Side-chain replacements in an antibody Fv against a DUF7455 protein

The target was the DUF7455 domain-containing protein from Actinomycetes.

Target sequence: MNSTLTPPPETVAPPAADERCDRCNAAGKLRITLVSGSELVFCGHHANKYAEDLVKITERFATEPDFSWRGADLMAN

Starting Fv, numbered sequentially along each chain: VH: QVQLQESGPGLVKPSQTLSLTCSFSGFSLSDPFTLVGWIRQPSGKGLEWLAHINFKGRTAYNPSLKSRLTISKDTSKNQVSLKITSVTAADTAVYFCAHSWELRRAFDYWGQGTLVTVSS VL: DIQMTQSTSSLSASVGDRVTITCRASQSIRILLNWYQQKPGKAVKLLIYYASTLQSGVPSRFSGSGSGTDYTLTISSLQQEDFATYFCQQGYSDPWTFGQGTKLEIK

Structure prediction before any mutation:
Amino acid sequence: MNSTLTPPPETVAPPAADERCDRCNAAGKLRITLVSGSELVFCGHHANKYAEDLVKITERFATEPDFSWRGADLMAN
Amino acid sequence: QVQLQESGPGLVKPSQTLSLTCSFSGFSLSDPFTLVGWIRQPSGKGLEWLAHINFKGRTAYNPSLKSRLTISKDTSKNQVSLKITSVTAADTAVYFCAHSWELRRAFDYWGQGTLVTVSS
Amino acid sequence: DIQMTQSTSSLSASVGDRVTITCRASQSIRILLNWYQQKPGKAVKLLIYYASTLQSGVPSRFSGSGSGTDYTLTISSLQQEDFATYFCQQGYSDPWTFGQGTKLEIK
């Protein structure tokens, strides 16, 4: 188990091209999963707007390759 | 401003289906991250989560009762319904519906509750 | 399933007392711990979410603390209206589960 050295790589997939932000109808850029397996999808704007709340409930996440999520920085620190 | 009201039959006979409706105002189930849940409390006992449904229609059920529970929503009527099949005396309780902002995973507004008695 | 245990089912106290109610989770719930107040004839009220964040409109004499498995609710100077039953609840994983409650009674 490597839980004390580095986080494991993300195993969840980025949002599909046709998936929409759960807050608005823009294209999804972030997918998060909870311990329960429930998923939420966010556009770049809402992914960053809600970052502090999202990091508290996220088990795993994946982003589109070109999207830098502020929540990833919060989780790393 | 957020208000929820439960309605139900009051009295149900064993083996029947219990149908409950939560009517609410001050929010819509089309609002992002909105979630409505059902919680029950037998007389003098603790709270038991039963089910919830979120703004996307995703459901979750208490696994100890899952085969007997169905939650559904009617967003245009601002209503959420719960059905419990094959009721017994153990289903006698006060039934609450409650609102949650899903990102906080807490029930921030509750209805007053409605008593349902299962008796022959 | 995550079991939530409130080891004290009933607690007697006087107005003005400092009261602490405890709640223990069977596994870590990463501060996704909420506190509720229930009085007969009234709607259940959320007091605290994220273990320590006060819900809007809740008096500042209420506070929460804890992380991992051990959580507490504290009332710093008990008021007459605070005599009620208090429940903890975890929102970390499905099913969401409640502690059995702690009834706070007049001494």

All structures, and all verdicts on whether a replacement helped, harmed or spared binding, were computed rather than measured.

Design 1 combined heavy-chain F55Y/E102Y with light-chain R30L. Heavy-chain Phe55 in CDR-H2 had grazed target Asp22, and Glu102 in CDR-H3 had no steady partner. Light-chain Arg30 in CDR-L1 had formed a salt bridge with target Glu59 and a hydrogen bond to the Thr58 backbone. The design ranked far worse than the starting Fv, which remained the incumbent. No reliable pose emerged, but leucine can make neither of arginine's polar bonds, a plausible part of the cost.

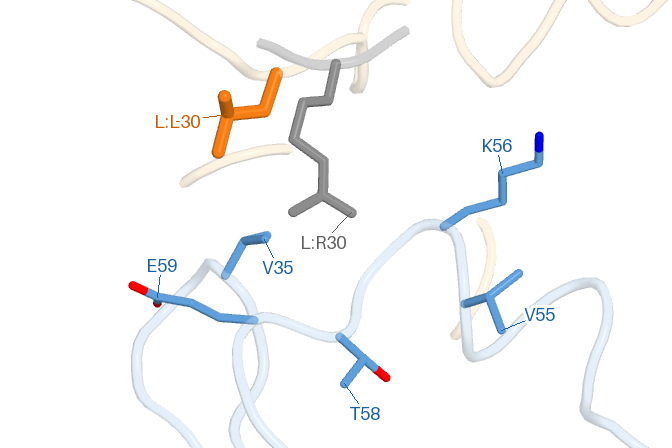
Light-chain R30L near target Thr58 and Glu59, with the old side chain gray, the new one orange and target residues blue. Throughout, dashed lines are the polar contacts of just the one model drawn; the discussion ignores those that don't recur across predictions.

Design 2 made heavy-chain R58H/L103W and light-chain R30Q. Heavy-chain Arg58 in CDR-H2 had no lasting contact, Leu103 in CDR-H3 had rested against the target's helical Tyr50 and Leu54, and light-chain Arg30 had held target Thr58 and Glu59. The set was predicted to diminish binding greatly. The complex could not be modelled with confidence. Tryptophan may have crowded the helix, and glutamine lacks the charge for a salt bridge.

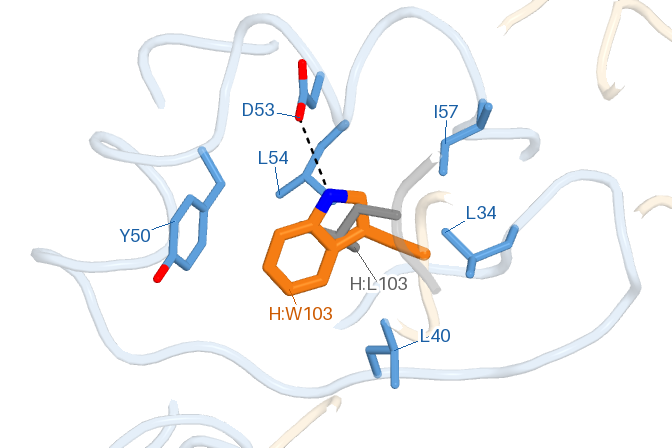
Heavy-chain L103W beside target Tyr50, Leu54 and Ile57.

Design 3 altered CDR-H3 with heavy-chain W101Y/E102R. Trp101 had lain against target Tyr50 and Asp53, while its neighbor Glu102 was unengaged. This pair was computed to be highly unfavorable. With no dependable pose, the smaller ring and the reversed charge both remained possible causes.

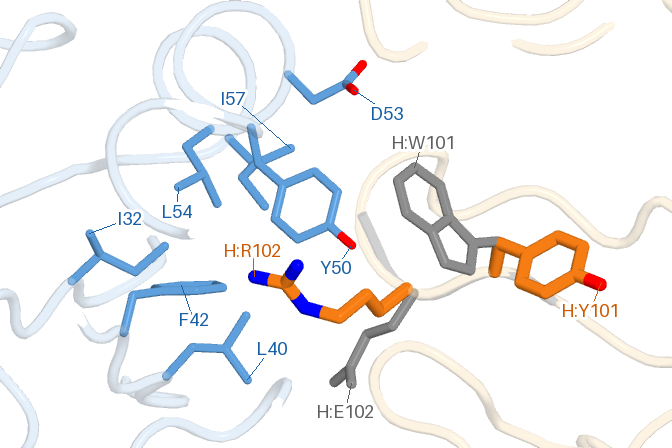
Heavy-chain W101Y/E102R, laid onto the incumbent's pose, near target Tyr50 and Asp53.

Design 4 introduced heavy-chain F55R/R104K/R105K. All had been marginal contacts: Phe55 with target Asp22 and, in CDR-H3, Arg104 with target Asp53 and Arg105 with target Leu34 and Ile57. It ranked far worse than the incumbent. Its placement was uncertain, and such faint original contacts did not explain so large a drop.

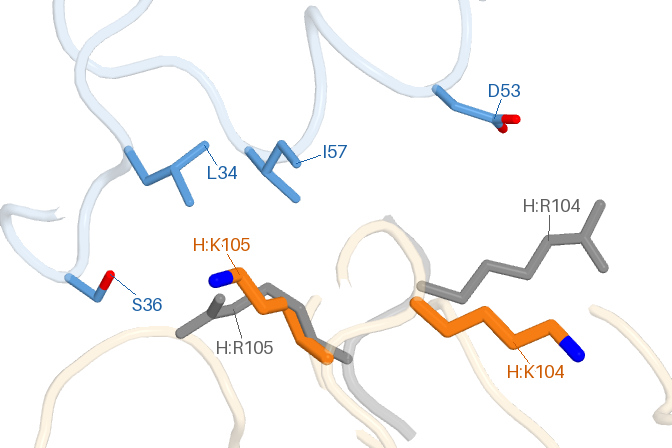
Heavy-chain R104K/R105K with target Leu34, Asp53 and Ile57.

Design 5 carried heavy-chain F55L/W101R/L103F. Phe55 had skimmed target Asp22, while Trp101 and Leu103 together had covered target Tyr50, Asp53 and Leu54. The replacements were predicted to diminish binding. No trustworthy pose was found. As in design 2, an aromatic ring at heavy-chain position 103 may have fitted less well than leucine, though neither design tested it alone.

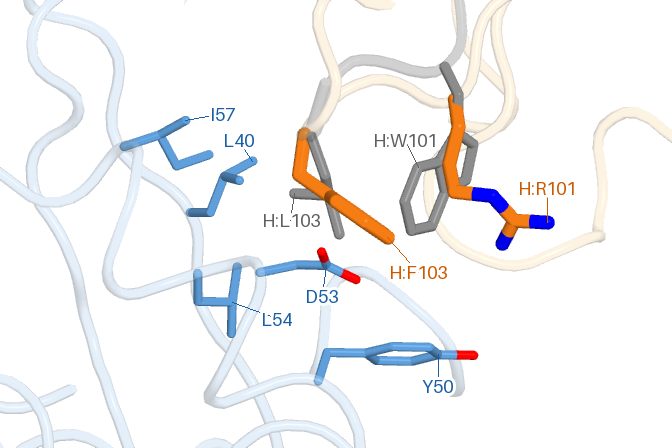
Heavy-chain W101R/L103F facing target Tyr50, Asp53 and Leu54.

Design 6 joined heavy-chain R104K to light-chain Y50A/Y92G. Heavy-chain Arg104 had brushed target Asp53. Light-chain Tyr50 in CDR-L2 had hydrogen-bonded to that aspartate and leaned on target Lys56, and Tyr92 in CDR-L3 had covered target Val35. The combination was computed to be unfavorable. Its pose was unresolved, but removing both rings probably gave up useful contact surface.

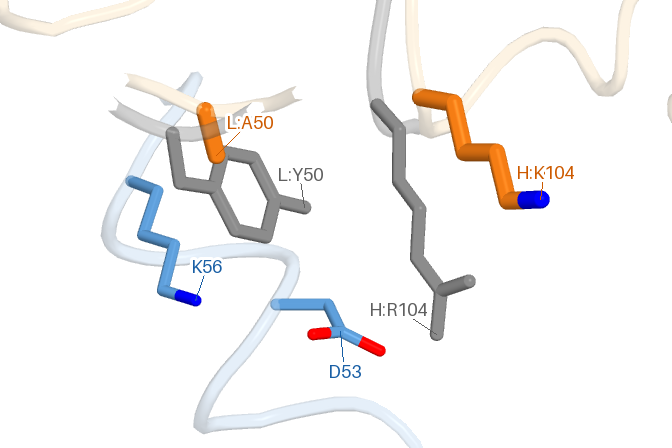
Light-chain Y50A and heavy-chain R104K near target Asp53 and Lys56.

Design 7 made heavy-chain G57D/R58Q/E102V, at CDR-H2 and CDR-H3 positions that had no steady contact with the target. It ranked better and became the incumbent, carrying all three replacements forward. Gln58 hydrogen-bonded to the backbone of target Glu39, Val102 lightly touched target Leu40, and Asp57 stayed unengaged. Heavy-chain Phe55 also gained packing against target Leu40 and heavy-chain Lys56 a bond to the Glu39 backbone, while heavy-chain Trp101 left target Tyr50. The benefit probably came from engaging this target strand, whose backbone suits an amide side chain, though no single replacement could be credited.

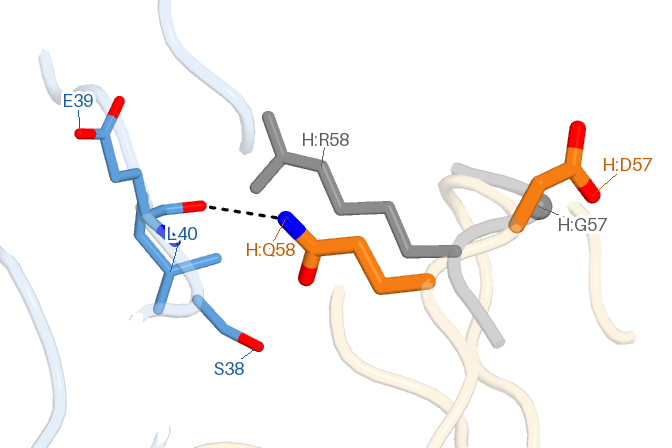
Heavy-chain G57D/R58Q beside target Ser38, Glu39 and Leu40.

Design 8 introduced heavy-chain L35E/F107L. Neither Leu35 in CDR-H1 nor Phe107 in CDR-H3 had touched the target consistently. The pair was predicted to boost binding greatly, and both were kept in the new incumbent. Neither new side chain made a steady contact either, although heavy-chain Gln58 now nestled against target Ser38. That hardly explained the size of the gain; an indirect effect on loop shape was one possibility.

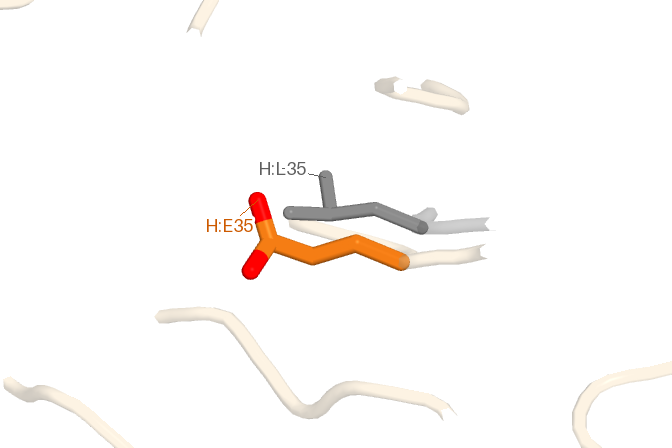
Heavy-chain L35E, with no target residue close enough to draw.

Design 9 carried heavy-chain P32A/K56R/W101N. Pro32 in CDR-H1 had pressed on target Arg23. Lys56 in CDR-H2 had packed and formed a salt bridge with target Asp22 while bonding to the Glu39 backbone, and Trp101 by now had no steady partner. The design ranked worse. Ala32 and Arg56 preserved their predecessors' contacts and Asn101 added none, but heavy-chain Gln58 lost target Ser38 and Glu39, suggesting a loosened hold on the strand.

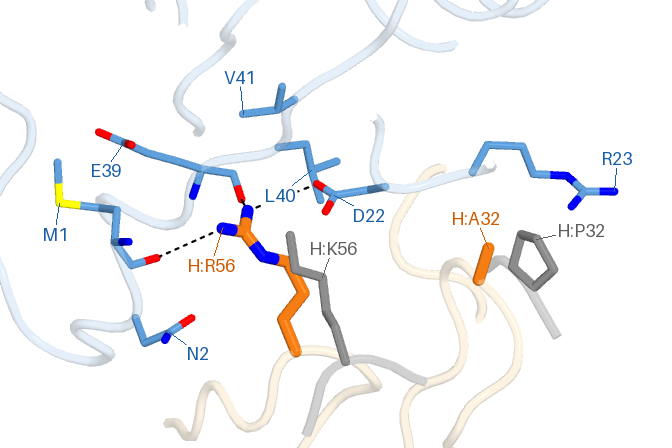
Heavy-chain P32A/K56R with target Asp22, Arg23 and Glu39.

Design 10 paired heavy-chain K56R with light-chain D94S. The lysine had linked target Asp22 and Glu39, and Asp94 in CDR-L3 had just reached target Ser36. The pairing was computed to be unfavorable. Ser94 had no stable contact. Arginine again kept lysine's partners while heavy-chain Gln58 lost target Ser38 and Glu39, so the bulkier charged group may have displaced its neighbor.

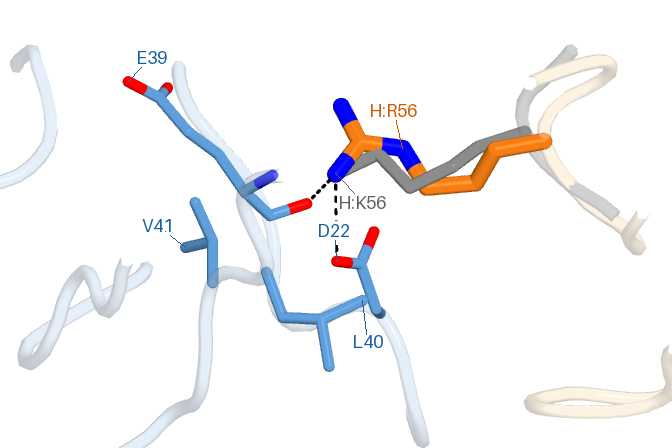
Heavy-chain K56R near target Asp22 and Glu39.

Design 11 combined heavy-chain T34S with light-chain D94S. Thr34 in CDR-H1 had no regular partner, and Asp94 had grazed target Ser36. The ranking was essentially unchanged, and the incumbent stayed. Neither serine engaged the target. This apparent tolerance of D94S pointed toward K56R as the likelier liability in design 10.

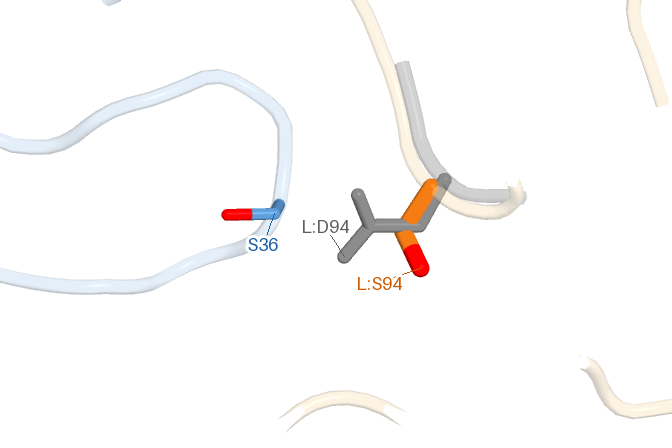
Light-chain D94S beside target Ser36.

Design 12 made heavy-chain L103Y and light-chain L32G/S93M. Heavy-chain Leu103 had contacted target Tyr50 and Ile57, light-chain Leu32 in CDR-L1 had shared that isoleucine, and Ser93 in CDR-L3 had brushed target Val35. Binding was predicted to diminish sharply. No convincing pose resulted. Losing both leucines plausibly spoiled the hydrophobic cover over target Ile57, and tyrosine joined the other aromatics at heavy-chain position 103 in accompanying a decline.

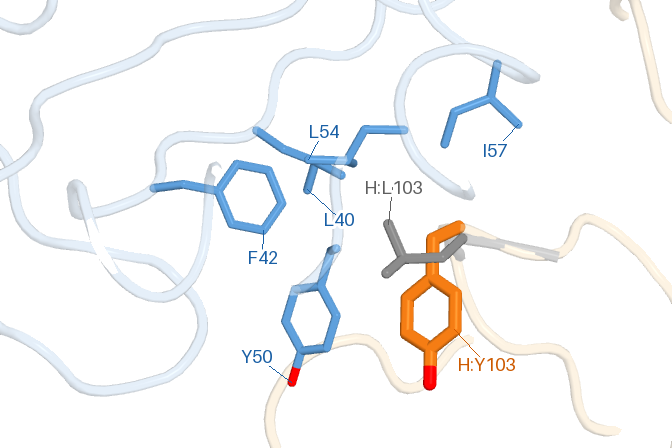
Heavy-chain L103Y, laid onto the incumbent's pose, among target Tyr50, Leu54 and Ile57.

Design 13 changed CDR-H2 with heavy-chain K56R/T59K. Lys56 had held target Asp22 and Glu39, whereas Thr59 had no persistent contact. It ranked worse. Arg56 retained Asp22 but lost the Glu39 backbone, and Lys59 found no partner. Heavy-chain Phe55 and Gln58 also let go of the target strand from Ser38 to Leu40. Every design containing K56R had thus lost the Gln58 contacts, suggesting that positive charge alone was not enough.

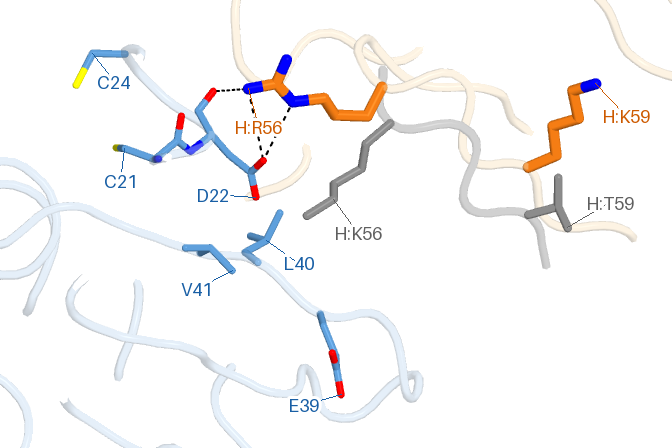
Heavy-chain K56R/T59K near target Asp22, Glu39 and Leu40.

Design 14 brought together heavy-chain F33P and light-chain I31V/S93M. Phe33 in CDR-H1 had sat against target Arg23, Phe42 and Tyr50, Ile31 in CDR-L1 against target Lys56, and Ser93 at the edge of target Val35. These replacements were computed to be unfavorable. Met93 gained packing with Val35, but Pro33 only skimmed Arg23, Val31 lost contact, and heavy-chain Val102 no longer packed against target Leu40. The smaller side chains apparently surrendered more than methionine recovered.

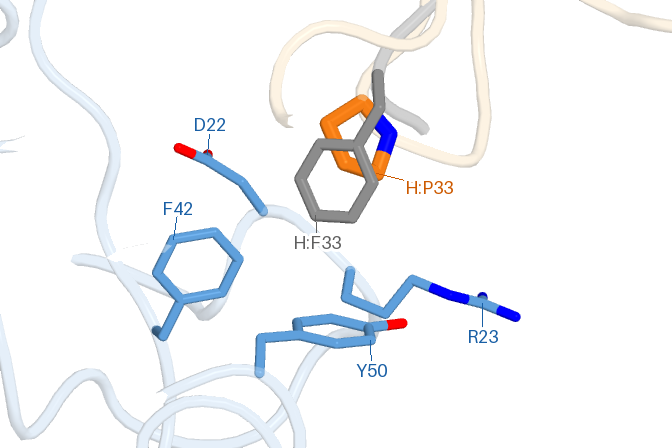
Heavy-chain F33P with target Arg23, Phe42 and Tyr50.

Design 15 paired heavy-chain P32N with light-chain R30P. Pro32 had rested on target Arg23, while Arg30 in this incumbent only lightly touched target Val35, Thr58 and Glu59. The design ranked far worse. Asn32 kept the packing and added a hydrogen bond to the Arg23 backbone, but Pro30 made no steady contact and heavy-chain Gln58 slipped off target Ser38. These modest shifts explained the drop poorly; proline may have distorted CDR-L1.

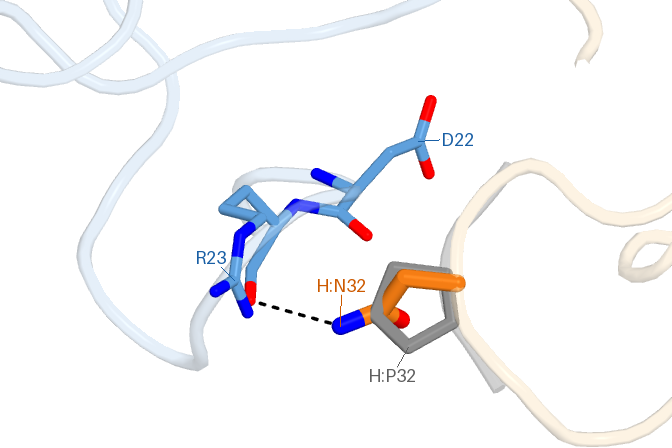
Heavy-chain P32N beside target Asp22 and Arg23.

Design 8 was the best overall, carrying heavy-chain L35E/G57D/R58Q/E102V/F107L and an unchanged light chain. It ranked far better than the start, and its interface was predicted with moderate confidence.

Final sequences: VH: QVQLQESGPGLVKPSQTLSLTCSFSGFSLSDPFTEVGWIRQPSGKGLEWLAHINFKDQTAYNPSLKSRLTISKDTSKNQVSLKITSVTAADTAVYFCAHSWVLRRALDYWGQGTLVTVSS VL: DIQMTQSTSSLSASVGDRVTITCRASQSIRILLNWYQQKPGKAVKLLIYYASTLQSGVPSRFSGSGSGTDYTLTISSLQQEDFATYFCQQGYSDPWTFGQGTKLEIK

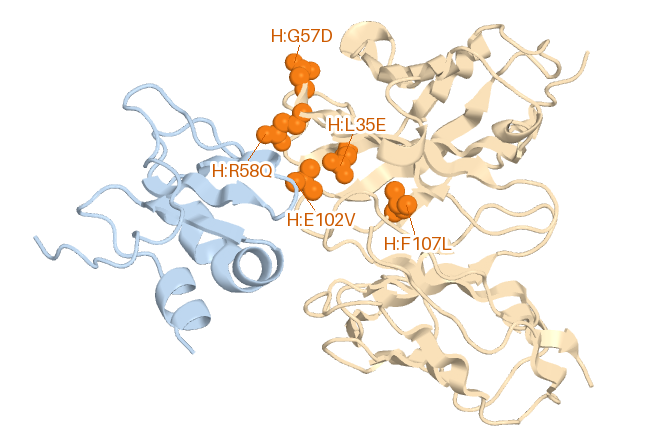
The whole final complex, with the target pale blue, the binder pale orange and side chains that differ from the start as orange spheres.

The predictions favored a binder that held both the target's Ser38 to Leu40 strand and its helical surface from Tyr50 to Ile57. Along the strand, they favored heavy-chain Gln58 and Lys56 for backbone hydrogen bonds, with the lysine also pairing with target Asp22, and hydrophobic heavy-chain Phe55 and Val102 against target Leu40. Heavy-chain Pro32 and aromatic Phe33 covered target Arg23, the ring also reaching Phe42 and Tyr50. Target Ile57 was enclosed by aliphatic heavy-chain Leu103 and light-chain Leu32, together with heavy-chain Arg105. Light-chain Ile31, Tyr50 and Tyr92 supplied bulky surfaces for target Lys56, Asp53 and Val35. Heavy-chain Glu35 and Leu107 were favored as a pair despite lacking steady target contacts.

Because replacements always came in groups, the cautions were inferences. The predictions disfavored designs with arginine at heavy-chain position 56, aromatics at heavy-chain position 103, loss of light-chain Arg30, or small side chains in place of the rings and leucines that covered the target.